Designing a helical binder for the Mahqeavirus coat protein

This site on the Mahqeavirus coat protein offers little to grip. Its strands and loops present mostly small or polar side chains, with a few charges among them, so a binder has to make up for the water it displaces on a surface with few large hydrophobic groups.

The target sequence is MSQAAAITINDGQAAPVATTFNPESVTPGLSSFADRSSGIALAFRRLRISTSFAKGGKSVVNRAKLGIEIPVTQVVSGVTSVAYTLRANVDIILPDGSTDAQRKDLYAFLKNALAHALVQGAMRDLDPLY

The starting design, an 80-residue helical minibinder, is SRSAKEILEILKKGQSKFMSPDGQKRMHAAYTQAENSPDVARQMIALTEENVAEADDPELREYFRLTVELLKELLEELES

Predicted complex (target, then binder):
């Protein structure tokens, strides 16, 4: 069990910008982190991390989730509002019988697949595969 | 040696031509956080070292290299 701490990650700009997401709400099984650097509450970017365990008596899966929210603002007639929100969700499903090695492989493939040029082309750039 | 606040002011004066105004705000907030947390400073050093390795533009690479040096100095001050 690890204490929630600030998460600092790069954005995707050509000159990557380090962005710090500070703990905002930490409860059993759900931690929320916010990038508050804009100073505008409706524009705060968020990470949410959750873990749920298989329940005793034959609950079959553990689940871990990562949610990312990026609000995009607009100014219309001097009023700032949210024009739309970019979202990404990862749902990791781990049967109760899964081994540490199997869980490590799944996580590594998830991480490395997102870094692969074909996946980036299809998912980030909307350039579908054949 | 420089105080943590002096190092922060140098970091915040970094070249704006590489970053949008929103990006500058985020970097300034991260530097301020790093002043208060060696853990954040360590994370930023690791990320910025990766940026040095990946930058194609020599001027951008030098900007990140100098940033790494300053962040390491900040971390030393925080841990002294």
């Amino acid at each position: 069990m690890s204490q929630a701490a600030a998460i600092t990650i790069n954005d995707g700009q050509a000159a990557p910008v380090a962005t710090t997401f500070n703990p905002e709400s930490v409860t059993p099984g759900l931690s929320s982190f916010a990038d508050r650097s804009s100073g505008i509450a409706l524009a705060f970017r968020r990470l949410r991390i959750s873990t749920s365990f298989a329940k005793g008596g034959k609950s079959v899966v553990n689940r871990a989730k990562l949610g990312i929210e990026i609000p995009v603002t607009q100014v219309v007639s001097g009023v700032t509002s949210v024009a739309y929100t970019l979202r990404a969700n990862v749902d990791i499903i781990l049967p109760d019988g899964s081994t540490d090695a199997q869980r490590k492989d799944l996580y590594a493939f998830l991480k490395n697949a997102l870094a692969h040029a074909l996946v980036q082309g299809a998912m980030r750039d909307l350039d579908p595969l054949y | 040696s420089r105080s943590a606040k002096e190092i922060l002011e140098i970091l915040k004066k970094g070249q704006s031509k590489f970053m949008s105004p929103d990006g500058q705000k985020r970097m300034h907030a991260a530097y301020t956080q790093a002043e208060n947390s060696p853990d954040v400073a360590r994370q930023m050093i690791a990320l910025t070292e990766e940026n040095v390795a990946e930058a194609d533009d020599p001027e951008l690479r030098e900007y990140f290299r100098l940033t790494v040096e300053l962040l390491k100095e900040l971390l030393e001050e925080l841990e002294s």

All the structures and effects described here are computed predictions for the interface, and none is measured. Each candidate is made from, and compared with, the best design so far, which I call the template. Mutations always refer to the binder.

The first candidate, N51D, is computed to be strongly unfavorable. The binder's Asn51, in helix 3, hydrogen bonds to the target's Asn10 and rests against its Pro16, whereas with aspartate the binder cannot be placed reliably. The shapes are nearly identical, so the likely cost is losing the amide's hydrogen bond donor or bringing a charge into the interface.

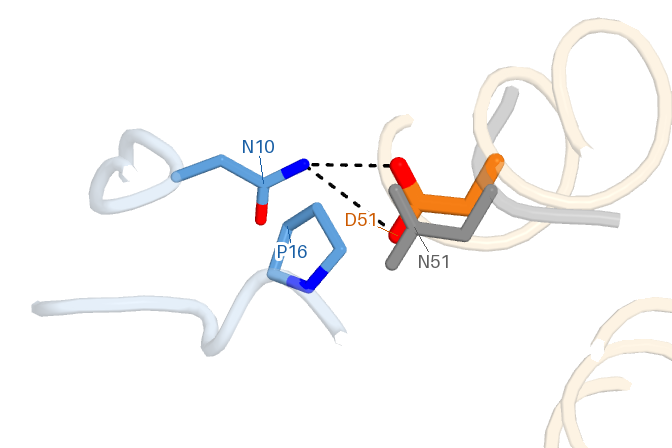
N51D beside the target's Asn10 and Pro16, with the old side chain in gray, the new one in orange and target residues in blue. Each close-up shows one of several predicted models, with close polar atoms joined by dashes; a bond that most other predictions lack is treated as absent in the text.

With L47I, predicted affinity is essentially unchanged. Leu47, a turn earlier on helix 3, lies across the target's Thr8, Ile9 and Asn10. Isoleucine covers the same stretch and also reaches the target's Ala18, to no evident benefit, so the template keeps leucine.

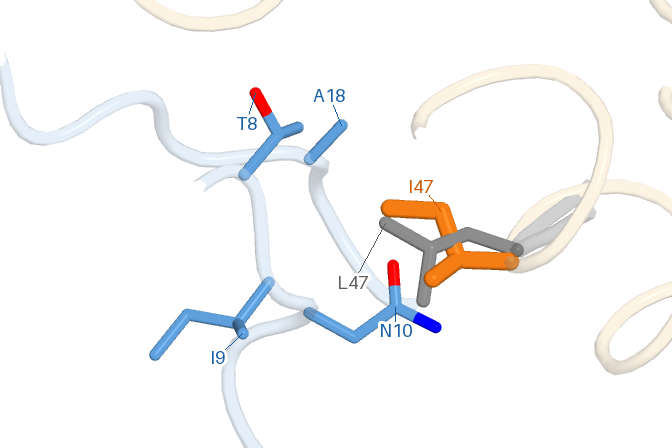
L47I with the target's Thr8, Ile9, Asn10 and Ala18.

L47N is predicted to destabilize the complex severely, and the model no longer settles on a binding mode. Asparagine is close to leucine in size, which suggests that this patch of target strand needs a nonpolar partner.

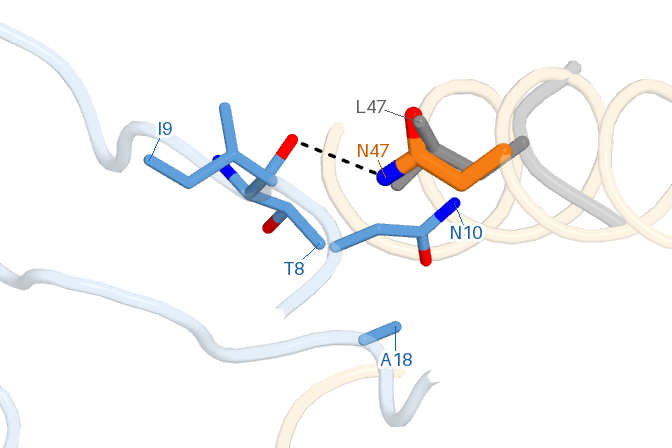
L47N among the target's Thr8, Ile9, Asn10 and Ala18.

Predicted affinity falls with R26L. From helix 2, Arg26 forms a salt bridge with the target's Asp11, hydrogen bonds to Thr19 and lies along Val17, although it also sits near the like charge of the target's Arg45. Leucine gives up the polar interactions and only grazes Val17, Ser37 and Arg45. Elsewhere, the binder's Leu60 loses touch with the target's Ala15.

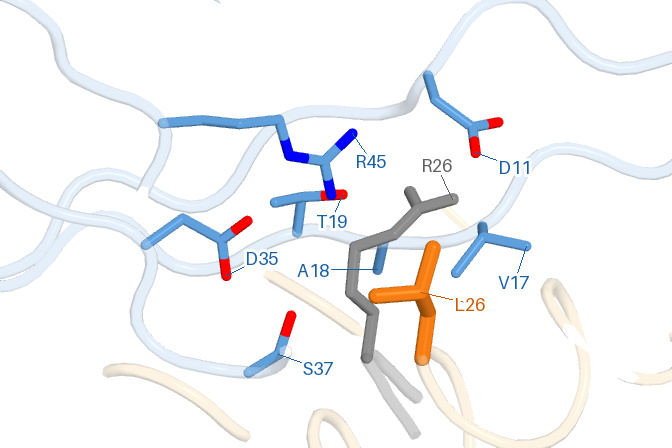
R26L with the target's Asp11, Val17, Thr19, Ser37 and Arg45.

S20M is computed to be unfavorable. Position 20 is in a binder loop, and neither serine nor methionine makes a persistent contact with the target, so the contacts leave this loss unexplained.

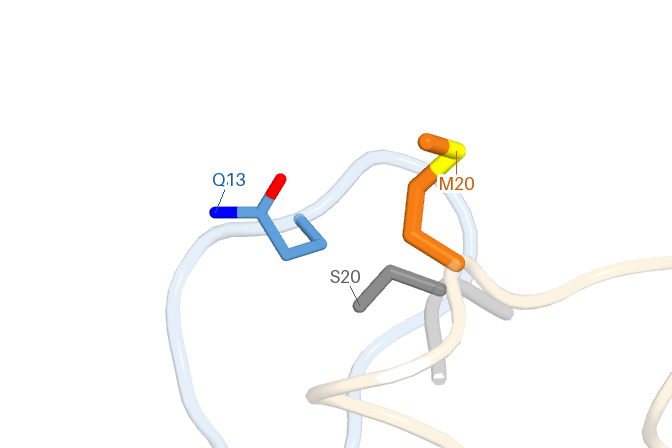
S20M shown with the target's Gln13.

For R26Y, predicted affinity is lower. Tyrosine leans on the target's Arg45 but reproduces none of arginine's interactions with Asp11, Val17 or Thr19. Its hydroxyl finds no partner, perhaps because the rigid ring holds it in the wrong place.

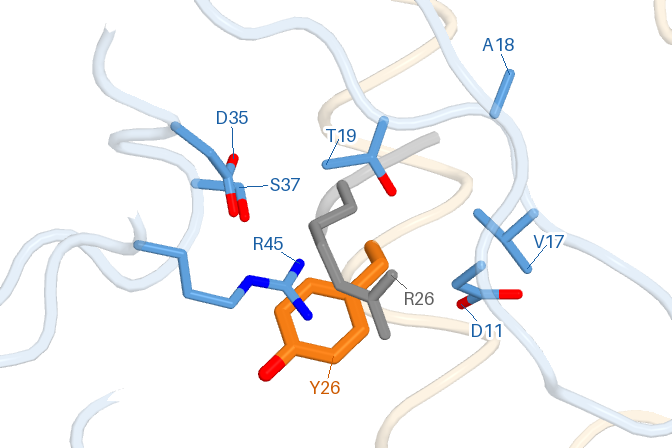
R26Y with the target's Asp11, Val17, Thr19 and Arg45.

Q43L makes predicted affinity fall sharply. Gln43, in helix 3, lies against the target's Thr8 and hydrogen bonds to the backbone of Ala6 and Thr8. Leucine cannot satisfy those backbone groups, which may be why it yields no dependable model of the complex.

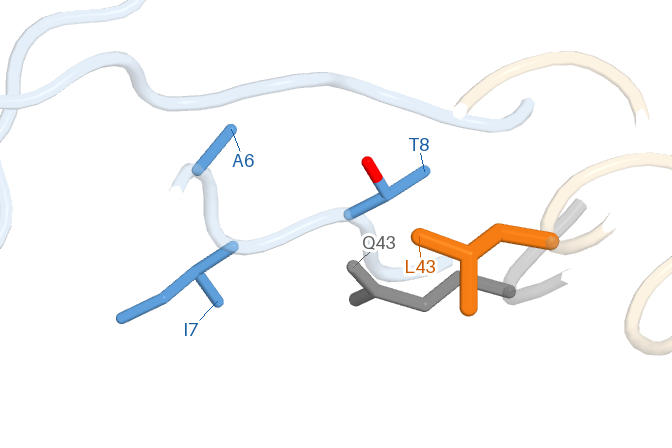
Q43L beside the target's Ala6, Ile7 and Thr8.

Q43Y is predicted to destabilize the complex. Tyrosine still touches the target's Thr8, but the backbone hydrogen bonds are gone. Other contacts shift too: the binder's Gln33 trades its hydrogen bond to the target's Asn22 for one to Thr20, while the binder's Met19 and Arg26 stop packing against the target's Val17 and Arg45, respectively. Both replacements at 43 point to the glutamine amide as the important feature.

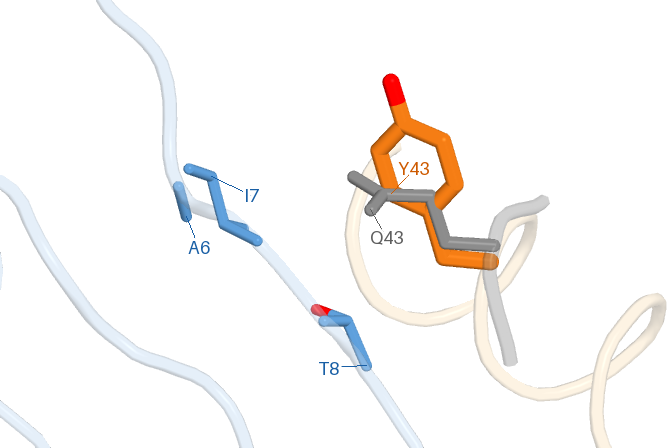
Q43Y beside the target's Ala6, Ile7 and Thr8.

R26F is computed to be unfavorable. The ring sits against the target's Ser37 and Arg45, leaving Asp11, Val17 and Thr19 without their partner. As with leucine and tyrosine, bulk alone seems a poor exchange for hydrogen bonding in this polar corner.

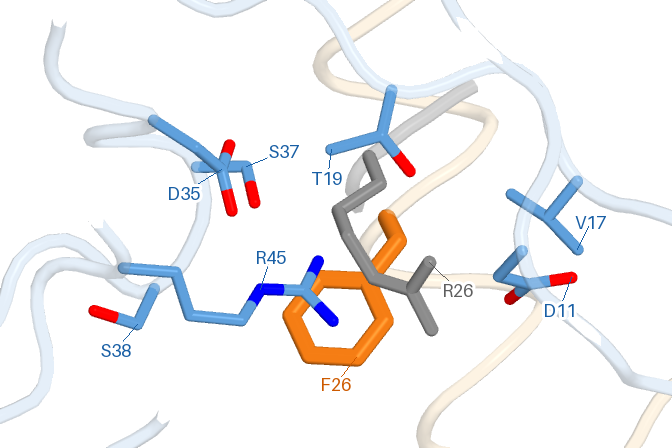
R26F with the target's Asp11, Val17, Thr19, Ser37 and Arg45.

With Q33K, predicted affinity falls. Gln33, in helix 2, rests on the target's Thr20 and hydrogen bonds to Asn22. Lysine does both and packs against Asn22 as well, so the contacts offer no explanation. A charge may simply be more costly to shield from water here.

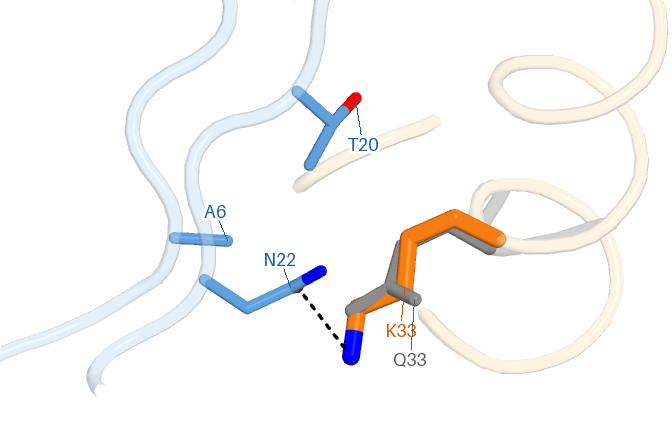
Q33K with the target's Ala6, Thr20 and Asn22.

F64L is predicted to destabilize the complex greatly. Phe64, in helix 4, covers Ala15 and Pro16 in a target loop, and with leucine the binder's position becomes uncertain. Aromatic rings stack well on proline, and the smaller side chain probably cannot supply that broad face.

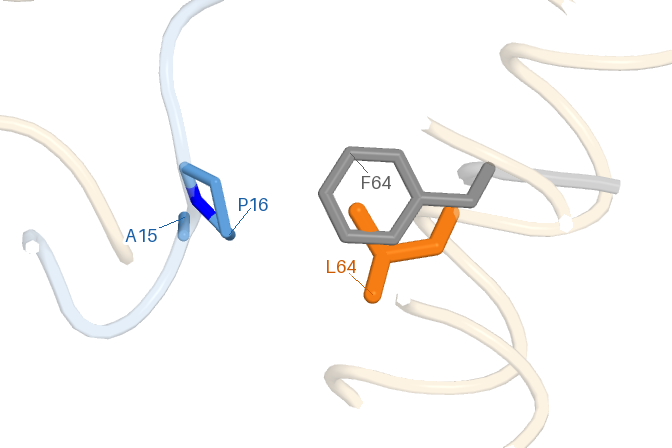
F64L against the target's Ala15 and Pro16.

Predicted affinity is far lower for A30K. Ala30, in helix 2, just brushes the target's Ala18 and Thr20, and lysine leaves no well-defined complex. The helix presumably runs too close to the strand to admit a long, charged side chain.

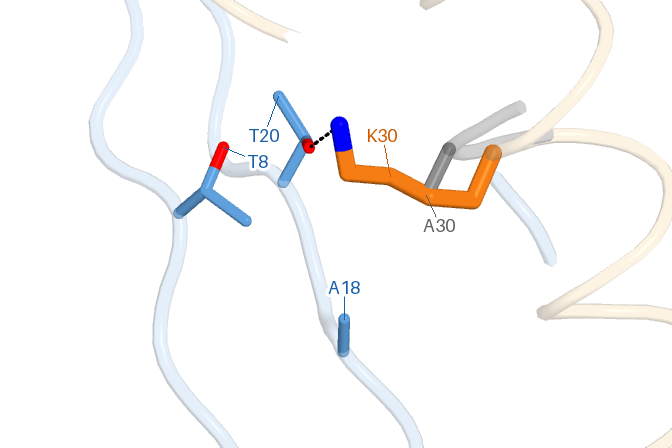
A30K with the target's Thr8, Ala18 and Thr20.

L47F is computed to be highly unfavorable. Where leucine fits over the target's Thr8, Ile9 and Asn10, phenylalanine gives no trustworthy arrangement. Being nonpolar is apparently not enough, and the ring is probably too large for the space.

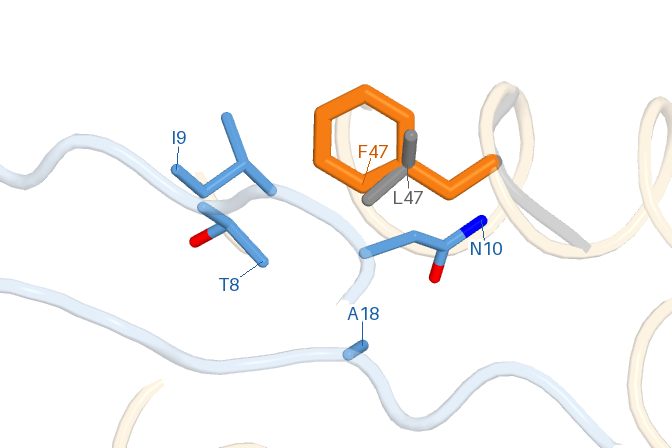
L47F laid onto the earlier design's pose, with the target's Thr8, Ile9, Asn10 and Ala18.

With A30S, predicted affinity rises. Alanine's glancing contact gives way to hydrogen bonds with the backbone of the target's Ala18 and Thr20, and with the Thr20 side chain. Serine seems small enough for the gap while satisfying the polar groups that line it. The binder's Arg26 stops packing against the target's Arg45, and this candidate becomes the template.

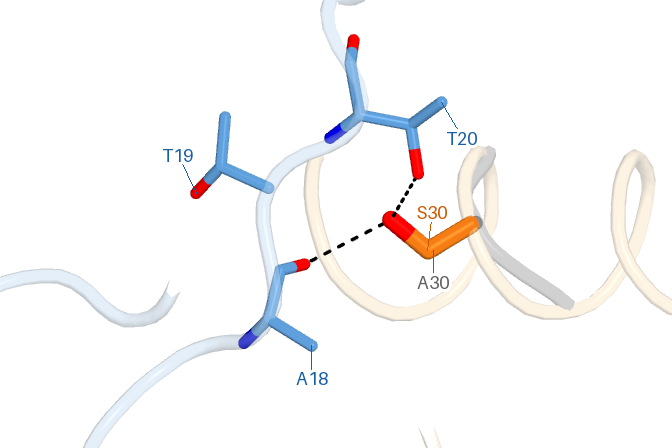
A30S with the target's Ala18, Thr19 and Thr20.

R26T is predicted to stabilize the complex. Threonine stays against the target's Val17 and Thr19, adds contact with Ser37, and hydrogen bonds to Ser37 and Arg45. The binder's Lys25 also now meets the target's Ser38. The salt bridge to Asp11 and the hydrogen bond to Thr19 are lost, as is the salt bridge from the binder's Asp22 to Arg45. Leucine and the aromatics also removed the positive charge, though in the Ala30 template, so the gain probably owes more to threonine's compact shape and hydroxyl than to relief of repulsion alone. Thr26 joins Ser30 in the template.

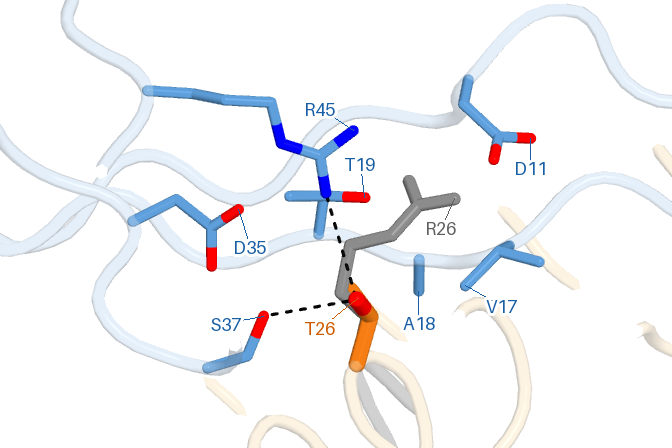
R26T with the target's Asp11, Val17, Thr19, Ser37 and Arg45.

The next candidate combines M27R, S30P, L47R and N51A, and predicted affinity falls steeply. No credible complex emerges. Arginines replace Met27, which covers the target's Val17 and Ala18, and Leu47, which covers its Thr8 to Asn10. The hydrogen bonding side chains at 30 and 51 disappear, and proline could distort helix 2. Any of these might be responsible, and their effects cannot be separated.

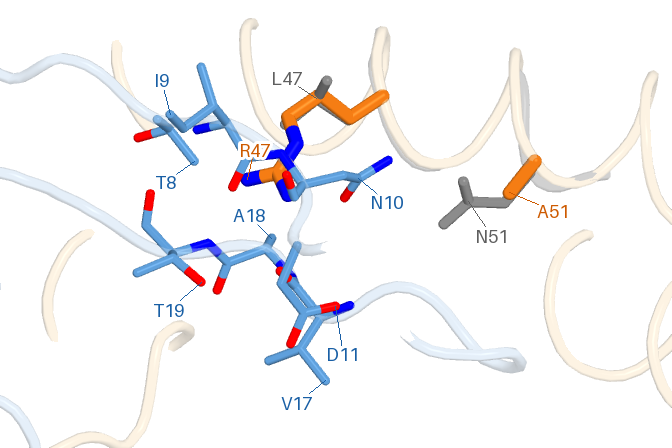
L47R and N51A laid onto the earlier design's pose, with the target's Thr8, Ile9, Asn10, Val17 and Ala18.

L47V is computed to be about neutral. Valine keeps contact with the target's Asn10, now with a backbone hydrogen bond, but no longer reaches Thr8 or Ile9, and the binder's Met44 leaves the target's Ala18. Position 47 appears to accept branched aliphatic side chains with some latitude in size. Leucine stays in the template.

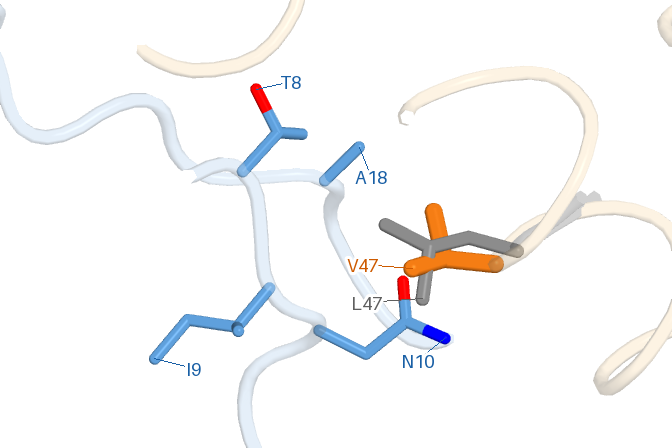
L47V with the target's Thr8, Ile9, Asn10 and Ala18.

For A29D, E35A, V40I and E76A together, predicted affinity is higher. In helix 3, Val40 only skims the target's Ala6, Thr8 and Thr20, while the longer isoleucine settles against Ala6. The binder's Ser30 also gains packing with the target's Ala18. Asp29 keeps alanine's contact with the target's Ser37 but brings a like charge near the target's Asp35. Binder positions 35 and 76 make no lasting contact before or after. Closer packing is a plausible reason for the gain, but no single mutation can be credited, and all four enter the template.

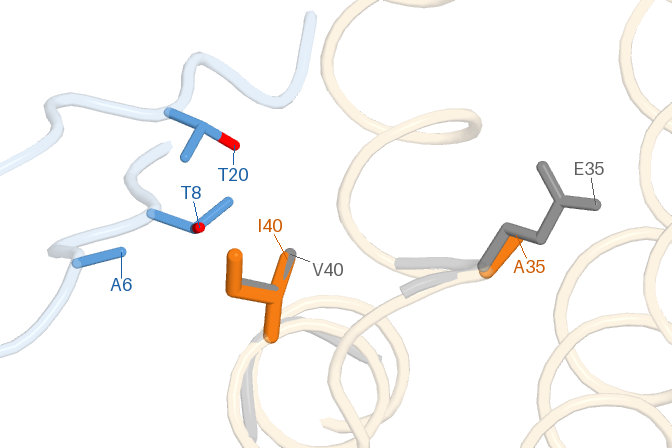
V40I and E35A shown with the target's Ala6, Thr8 and Thr20.

The combination of T26R, D29A, S30A and A76E is predicted to destabilize the complex markedly. All four restore starting residues. Arg26 sits near the like charge of the target's Arg45 without recovering its salt bridge, and threonine's contacts with Val17, Thr19 and Ser37 are gone. Ala30 loses serine's hydrogen bonds and only brushes the target's Ala18. Ala29 still meets Ser37, Glu76 stays clear of the target, and the binder's Ile40 gains contact with the target's Thr20. The loss agrees with the earlier single mutations at 26 and 30, though this candidate isolates neither.

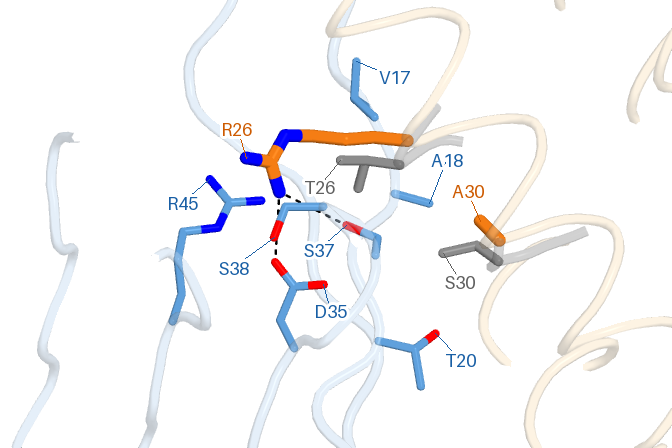
T26R and S30A with the target's Val17, Ala18, Thr20, Ser37 and Arg45.

The best design is therefore the template carrying R26T, A29D, A30S, E35A, V40I and E76A. Its interface is modelled with confidence, and its predicted affinity is far higher than that of the starting design.

Its sequence is SRSAKEILEILKKGQSKFMSPDGQKTMHDSYTQAANSPDIARQMIALTEENVAEADDPELREYFRLTVELLKELLAELES

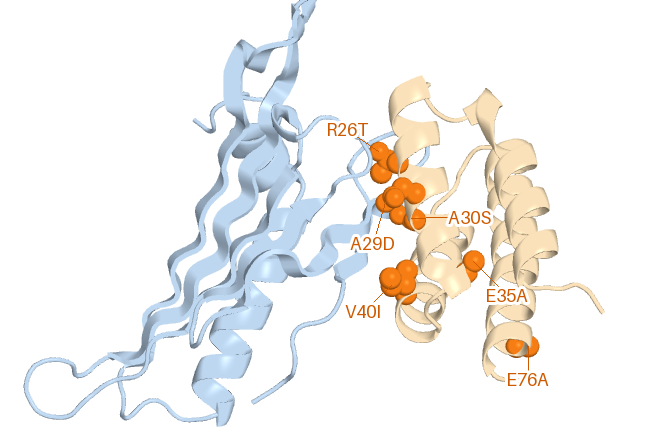
The final complex, with the target in pale blue, the binder in pale orange and the side chains that differ from the start as orange spheres.

For this target, the predictions favor neutral hydrogen bonding side chains fitted closely to the strands. That means serine at binder position 30 and glutamine at 43 to engage the target's backbone, and amides at 33 and 51 for its Asn22 and Asn10. At 26, they favor a compact threonine reaching the target's Ser37, even at the price of a salt bridge. Nonpolar contact comes from a branched aliphatic residue at 47 over the target's Thr8 to Asn10, and from phenylalanine at 64 over its Ala15 and Pro16. The binder's Met19, Met27, Ile40, Met44 and Leu60 add to that packing, though none is tested alone.

The predictions disfavor charge at binder positions 30, 33 and 51, leucine or aromatic rings at 26 and 43, asparagine or phenylalanine at 47, leucine at 64, and methionine at loop position 20. On this surface, added bulk generally appears less useful than a modest side chain with a well-placed polar group.